Designing a minibinder against the DnaA helix-turn-helix domain

The target is a helix-turn-helix domain from Pedobacter, assigned to DnaA, the protein that initiates chromosome replication in bacteria. The site is a mostly helical surface toward its C-terminal end, with both nonpolar and charged side chains.

Target sequence: MKGTDVIAIVEKQTGFTVAQMKATRKDEVIKPRYLLTLLLHEEGWSAGRIAELFTRNRTGTGQALKNADRLLGNDKSFKENYLACVAKITEIEDAI

The binder has 66 residues and presents two helices to this site.

Starting binder sequence: SLEEQLERLREFFIMQLDALLEQMQREKRAARSPGERRRIKARYGGIQRALKRRYRYQRRRILAAQ

Predicted starting complex, target first:
């Protein structure tokens, strides 16, 4: 799956763009950023490449991945968004 | 219909993934070390990939039966 397709899926699911995730430090974009970080990493992006996308350091990306893992276990809304994105990724992959 | 069959199969795959994530989290909560948690995550990653391969195989069989 191309990274740009994954980005578009997360933006549509969460209602926040990557630009918004980069530009604001508000709590409302933190979980969308973690979700996108997790999904890009599962699609094979390195922590360094993900850090470049968000203009952040690699260590911060590692922490985002740990936080995403915790949210999958502790945040029902986050898990539901994750599963919805996986469903969309799968649907697109199944299309020619 | 074919579309309904394929949709039900995908919904079943997502339901299985949801259950797998819940089971992994239960095991991670019981883990006694970061190393054990990493091994649990790696094992479940393998199971998740196998689940997706099975979904794709079953999808191909449904399409071939048309």
């Amino acid at each position: 799956m191309k990274g740009t397709d994954v980005i578009a899926i997360v933006e549509k699911q969460t209602g926040f763009t990557v630009a918004q995730m980069k530009a604001t430090r508000k709590d409302e974009v933190i979980k969308p950023r973690y979700l996108l970080t997790l999904l890009l990493h599962e699609e094979g992006w390195s922590a360094g490449r993900i850090a470049e996308l968000f203009t952040r350091n690699r260590t911060g990306t590692g922490q985002a991945l740990k936080n995403a893992d915790r949210l999958l276990g502790n945040d029902k809304s986050f898990k539901e968004n994750y599963l919805a994105c996986v469903a969309k990724i799968t649907e697109i992959e199944d299309a020619i | 219909s074919l579309e309904e069959q394929l949709e039900r199969l995908r919904e079943f795959f997502i339901m299985q993934l949801d259950a797998l994530l819940e089971q992994m989290q239960r095991e991670k909560r019981a883990a006694r070390s970061p190393g054990e948690r990493r091994r649990i995550k790696a094992r479940y990653g393998g199971i998740q990939r196998a689940l997706k391969r099975r979904y794709r195989y079953q999808r191909r069989r449904i399409l071939a039966a048309q």

All structures and outcomes here come from computation, and none has been measured in an experiment. Each mutant is made from the incumbent, the best design so far, and compared with it. Edits always refer to binder residues.

1. Upon I14T, the complex is predicted to form far less readily. In the incumbent, I14 on helix 1 rests against target L83, V86 and A87, a nonpolar patch. The mutant has no reliable docked structure, so its contacts cannot be read. Threonine is smaller and carries a hydroxyl, so it probably covers the patch poorly and brings a polar group where there is no good partner. The binder keeps I14.

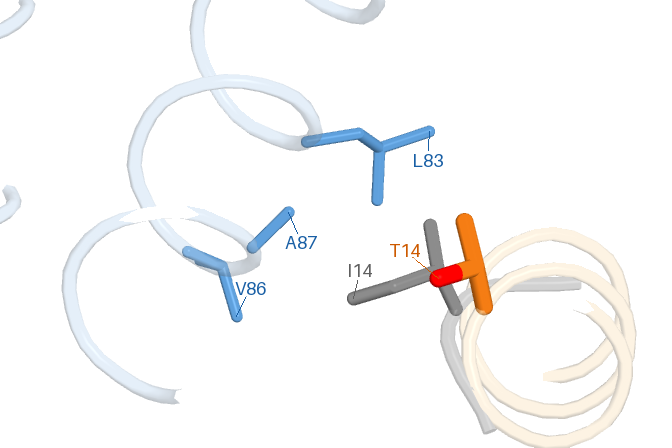
I14T superposed on the earlier design's pose near target L83, V86 and A87, with the old side chain gray, the new one orange and target residues blue. The close-ups each come from a single predicted structure, whose polar contacts are dashed; only those that persist from model to model count as bonds in the text.

2. After K28R and Q66H, the binder is expected to hold the target far more loosely than the incumbent does. K28 on helix 1 only grazes target D69, and Q66, at the binder's tip, has no lasting contact. The model cannot place the mutant with confidence. These sparse contacts do not explain the loss, and neither edit can be singled out. Both are dropped.

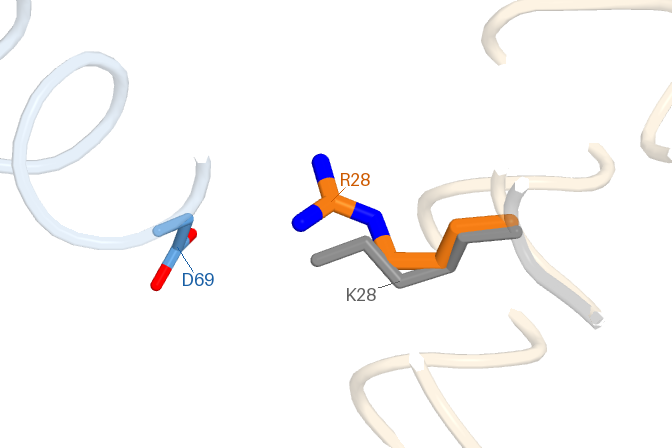
K28R beside target D69.

3. Computed for F13Y with K28L: much weaker binding. F13 on helix 1 only brushes target T90, as K28 does target D69, and no dependable pose emerges for the mutant. Tyrosine adds a hydroxyl to the ring, while leucine removes a positive charge near an acid. Either could matter, and neither is kept.

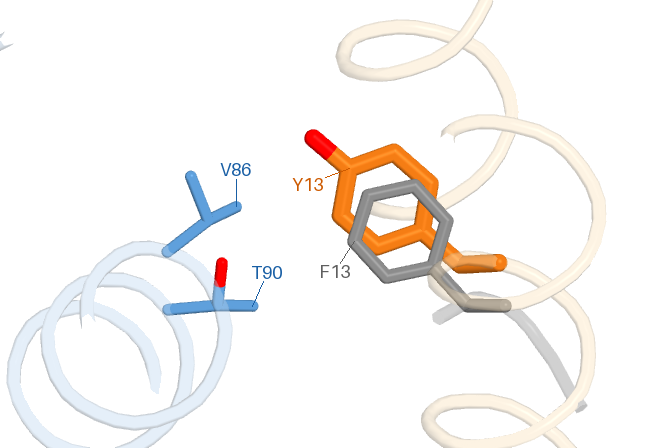
F13Y near target V86 and T90.

4. Taken together, R10E and L21K appear to disfavor binding strongly in the model. On helix 1, R10 lies against target E91 and forms a salt bridge with target D94, while L21 leans on target Y82. The mutant's placement is uncertain. One edit sets an acid among acids and the other puts a charge into a nonpolar contact, so both are plausible causes. The incumbent stands.

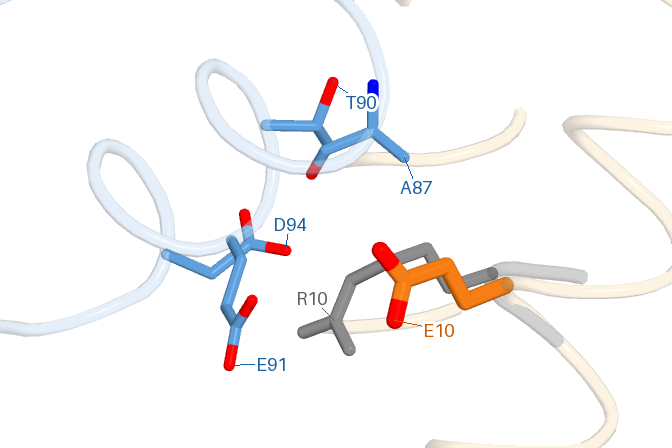
R10E superposed on the earlier design's pose near target A87, T90, E91 and D94.

5. Owing to K28M, the modelled complex weakens greatly. Methionine has roughly the reach of lysine but no charge, and the mutant finds no convincing pose. Although K28 has little direct contact with target D69, attraction between the two may help orient the binder. That would also fit the mutant containing K28L. K28 stays.

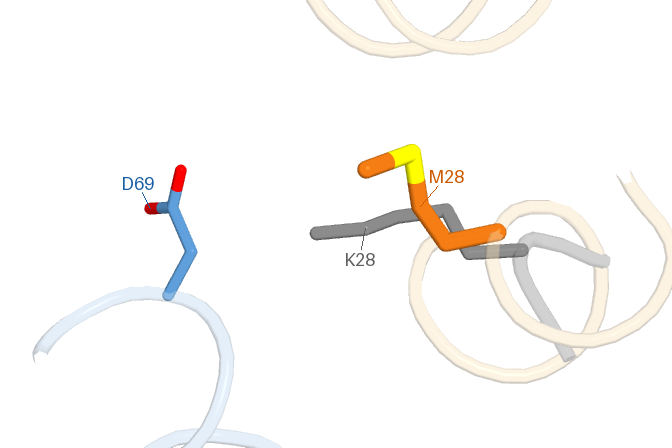
K28M beside target D69.

6. With R10D, predicted binding weakens sharply. No trustworthy pose replaces the one in which R10 meets target E91 and D94. Here the charge reversal is tested alone, and the likely explanation is that a salt bridge gives way to repulsion between carboxylates. R10 is retained.

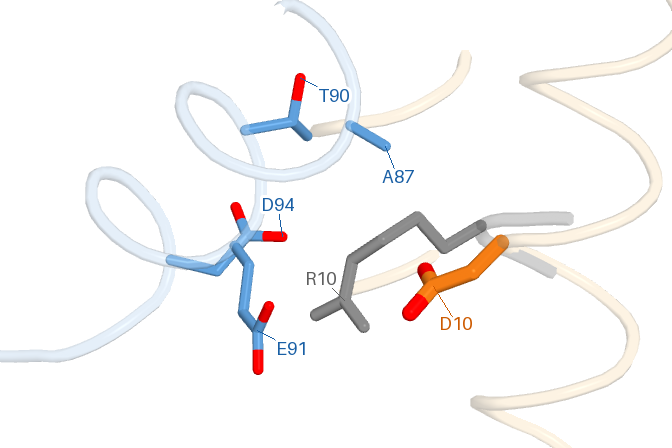
R10D superposed on the earlier design's pose near target A87, T90, E91 and D94.

7. Upon R59N, the complex is predicted to form more readily. R59 on helix 2 forms a salt bridge with target D94, whereas the shorter, neutral N59 just reaches target E91. The surrounding interface rearranges: binder F13 gains contact with target A87, and binder Y55 settles against target E91 and hydrogen-bonds to it. In exchange, binder R10 stops packing against target E91, binder I14 leaves target V86, and binder K52 loses its salt bridge to target E93. Giving up a salt bridge may thus allow a better overall fit. This mutant becomes the incumbent.

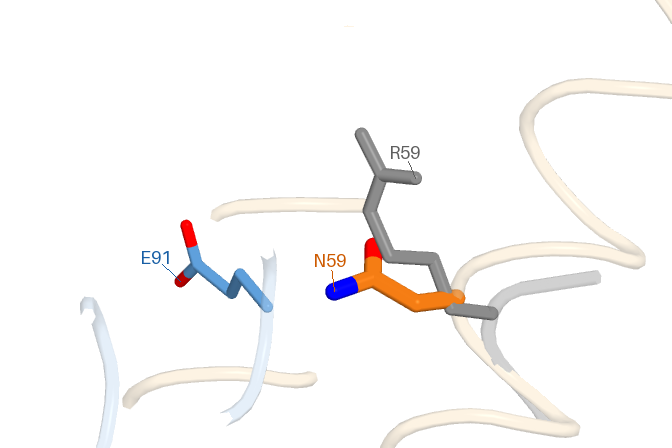
R59N near target E91, with the earlier binder superposed on the new pose.

8. After K28R, the binder is expected to hold the target about as tightly as the incumbent does. K28 now forms a salt bridge with target D69, while R28 makes only glancing contact. Keeping the positive charge may be enough here. The contrast with mutant 2 could reflect either Q66H or the changed background. The edit is not adopted.

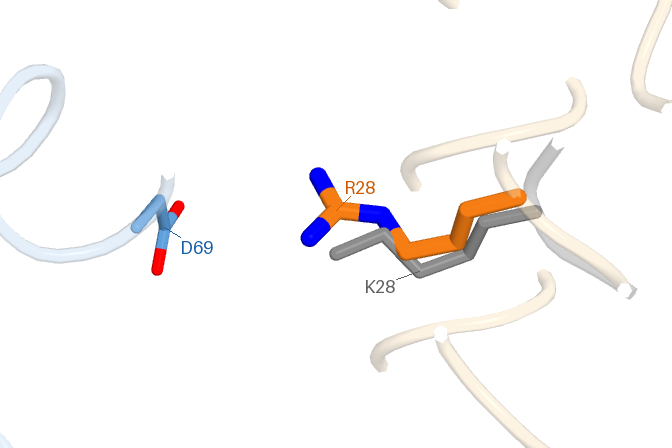
K28R beside target D69.

9. Computed for G35R: essentially unaltered binding. Position 35 on helix 2 has no persistent contact with the target as either glycine or arginine. A large, charged side chain is presumably tolerated because it lies outside the interface. G35 remains.

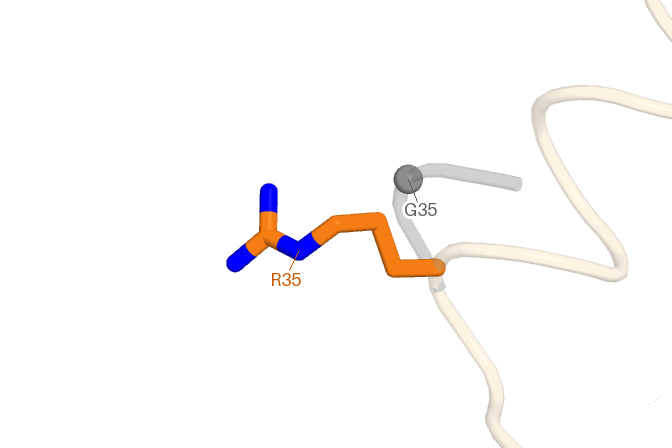
G35R, with no target residue close enough to be drawn.

10. Taken on its own, D18S appears to favor binding in the model. D18 on helix 1 forms a salt bridge with target K79 and touches target L83. S18 instead hydrogen-bonds to K79, and binder R10 gains contact with target A87. A small, neutral side chain may suit this spot because it still partners the lysine without holding a charge against the leucine. The new incumbent carries R59N and D18S.

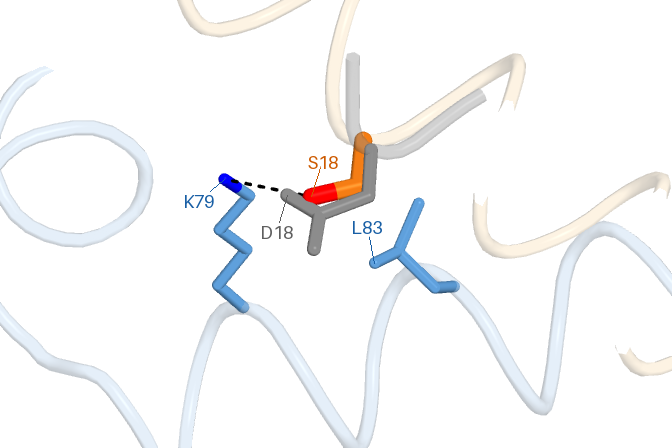
D18S near target K79 and L83.

11. With K52L, the modelled complex stays about as stable as before. K52 on helix 2 lies against target T90, and L52 lies against target V86 instead. One packing contact seems to substitute for another, suggesting that the lysine's charge matters little in this incumbent. K52 is left in place.

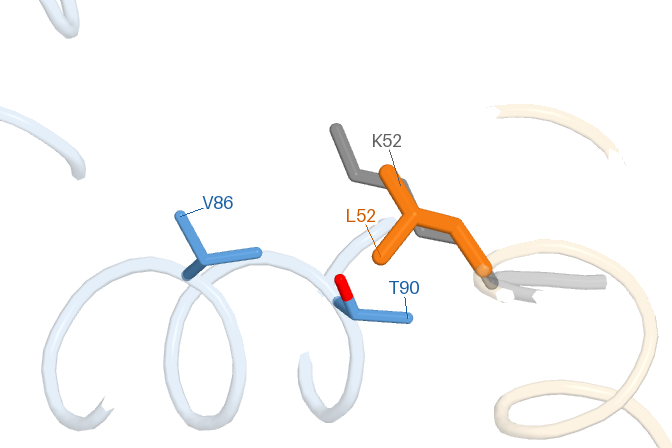
K52L near target V86 and T90.

12. With Y55Q, predicted binding weakens greatly. Y55 on helix 2 spreads across target A87, T90 and E91 and hydrogen-bonds to E91. Q55 retains only the contact with T90, which binder F13 now also touches. Glutamine can form hydrogen bonds, but it probably lacks the reach and broad face that let tyrosine do both jobs. Y55 is kept.

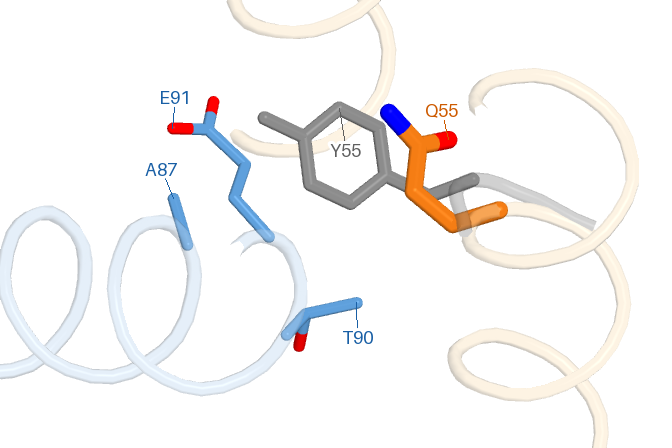
Y55Q near target A87, T90 and E91.

13. Upon R10M, the complex is predicted to form far less readily. In this incumbent, R10 touches target A87 and forms a salt bridge with target E91. M10 touches both but cannot pair with the acid. Binder Y55 also loses its contact with A87 and its hydrogen bond to E91, and binder F13 shifts from target V86 to T90. Packing alone seems unable to replace the arginine, which may also steady its neighbors. The edit is discarded.

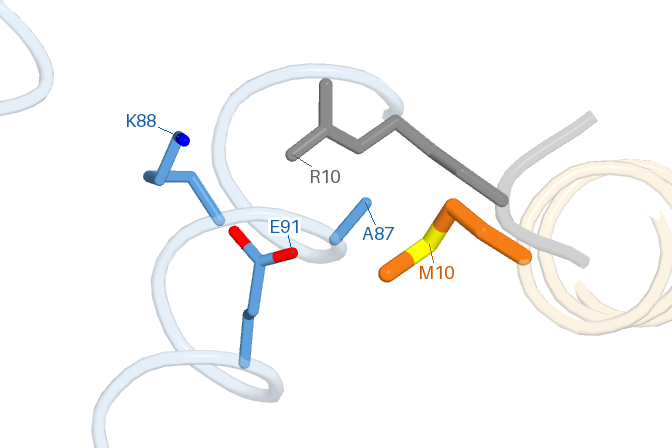
R10M near target A87, K88 and E91.

14. After K52N and N59R, the binder is expected to hold the target more loosely than the incumbent does. N52 keeps the lysine's contact with target T90, and R59 presses on target E91, which N59 scarcely reaches. Elsewhere, binder F13 moves from target V86 to T90 and binder L21 gains target L72, but binder Q25 leaves target G73 and binder Q48 loses its hydrogen bond to target Y82. The result agrees with the earlier preference for N59, though K52N may contribute. Neither edit is carried forward.

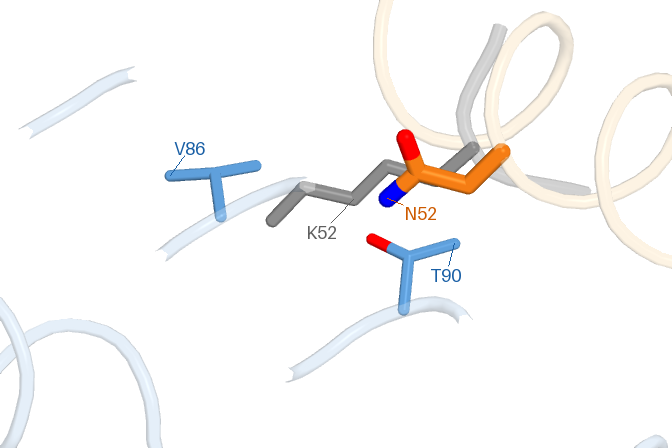
K52N near target V86 and T90.

15. Computed for E22I with R60N: weaker binding. E22 on helix 1 forms a salt bridge with target K79, which I22 hardly meets. R60 on helix 2 hydrogen-bonds to the backbone of target E93, while N60 has no stable contact. Each edit removes a polar interaction with little in return, so the cost cannot be assigned to one. The incumbent is unchanged.

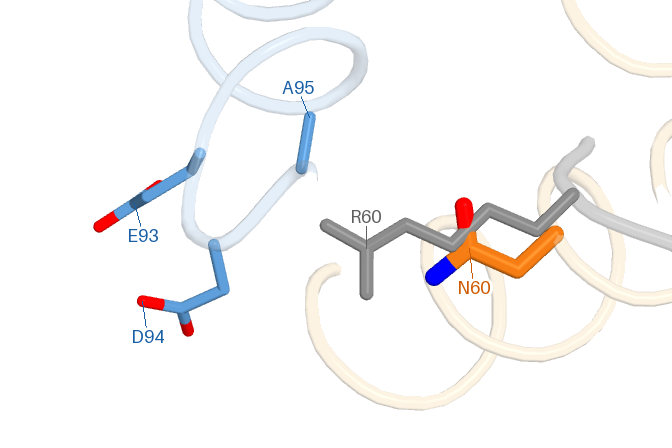
R60N near target E93, D94 and A95.

16. Taken together, R10A and G35R appear to disfavor binding in the model. A10 gives up both the contact with target A87 and the salt bridge to target E91, while position 35 stays clear of the target. The contacts of binder Q25 with target G73 and binder Q48 with target Y82 also disappear. Since G35R alone was neutral in an earlier incumbent, losing R10 is the likelier cause. Both edits are set aside.

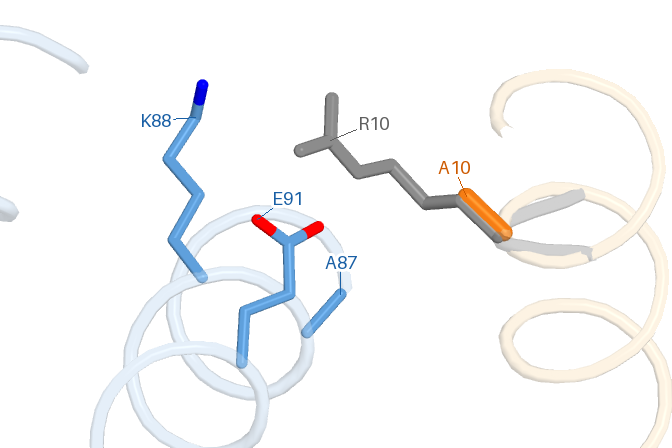
R10A near target A87, K88 and E91.

17. Owing to Q25F and K28R, the modelled complex strengthens. Q25 on helix 1 touches target G73, whereas F25 covers both G73 and target L72. R28 preserves the salt bridge to target D69. Binder L21 also gains L72, binder K52 gains target V86, and binder S18 adds a backbone hydrogen bond with target K79. A flat ring plausibly suits the surface left open by a glycine beside a leucine. K28R alone was neutral earlier, which points toward F25, but Q25F is not tested separately. Both edits join the incumbent.

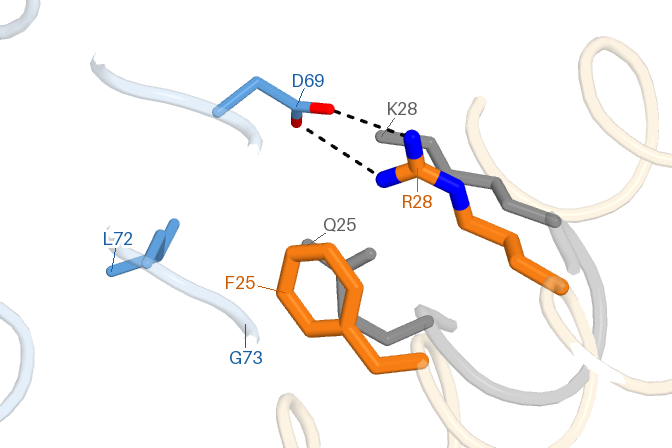
Q25F and K28R near target D69, L72 and G73.

18. With I14W, predicted binding weakens. I14 fits against target L83 and A87. W14 keeps L83 but trades A87 for target E80, and binder K52 loses target V86. The bulky ring seems to spill off the nonpolar patch toward an acid. Together with I14T, this suggests that both size and nonpolar character matter, and I14 stays.

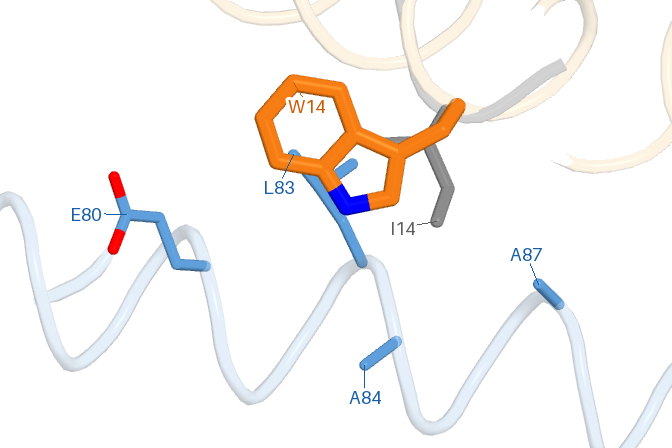
I14W near target E80, L83, A84 and A87.

19. Upon Q48R, the complex is predicted to form about as readily. Q48 on helix 2 hydrogen-bonds to target Y82. R48 keeps that bond and adds packing and a salt bridge with target E42, while binder K52 gains a salt bridge to target E43. The extra contacts bring no evident benefit, perhaps because pairing flexible charges costs about as much in lost hydration and freedom as it returns. Q48 is retained.

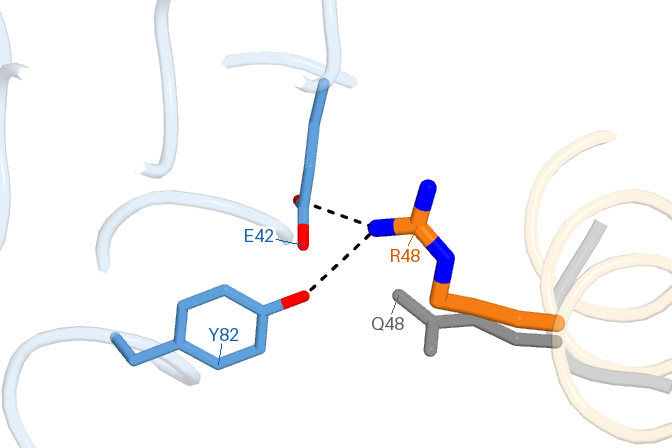
Q48R near target E42 and Y82.

The best design overall is mutant 17, which carries D18S, Q25F, K28R and R59N. It is predicted to bind far better than the starting design, and its interface is modelled with confidence.

Final binder sequence: SLEEQLERLREFFIMQLSALLEQMFRERRAARSPGERRRIKARYGGIQRALKRRYRYQNRRILAAQ

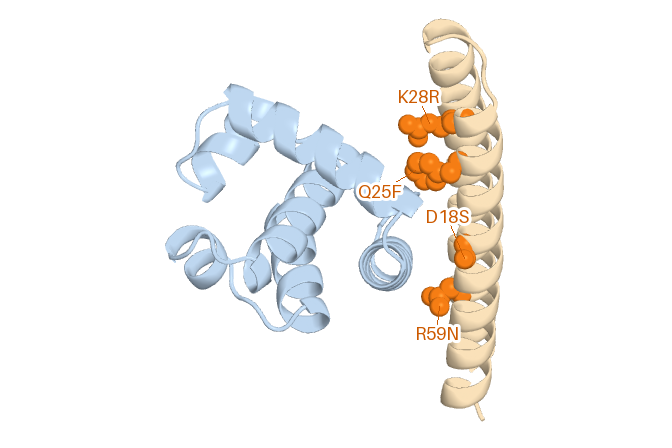
The whole final complex, with the target pale blue, the binder pale orange and the side chains that differ from the start as orange spheres.

For this target, the predictions favor a nonpolar strip along binder helix 1. F13, I14, L17 and L21 cover the surface formed by target L72, Y82, L83, V86 and A87, and an aromatic ring at binder position 25 extends the strip over target G73. Binder position 14 does best with a medium-sized nonpolar side chain. On helix 2, position 55 favors tyrosine, which lies across target A87 and T90 while hydrogen-bonding to target E91.

Around this core, the predictions favor particular polar partners: arginine at binder position 10 for target E91, a positive charge at 28 for target D69, and a small hydrogen-bonding residue at 18 for target K79. Binder E22 also pairs with K79 and is worth keeping, though it is never changed alone. Position 59 prefers asparagine to arginine, while 35, 48 and 52 tolerate the single substitutions tried.

The predictions argue against acidic or nonpolar replacements for R10, a nonpolar residue at 28, a small polar or very bulky one at 14, and loss of the ring at 55. They also give no reason to add salt bridges for their own sake, since two of the favorable edits each give one up.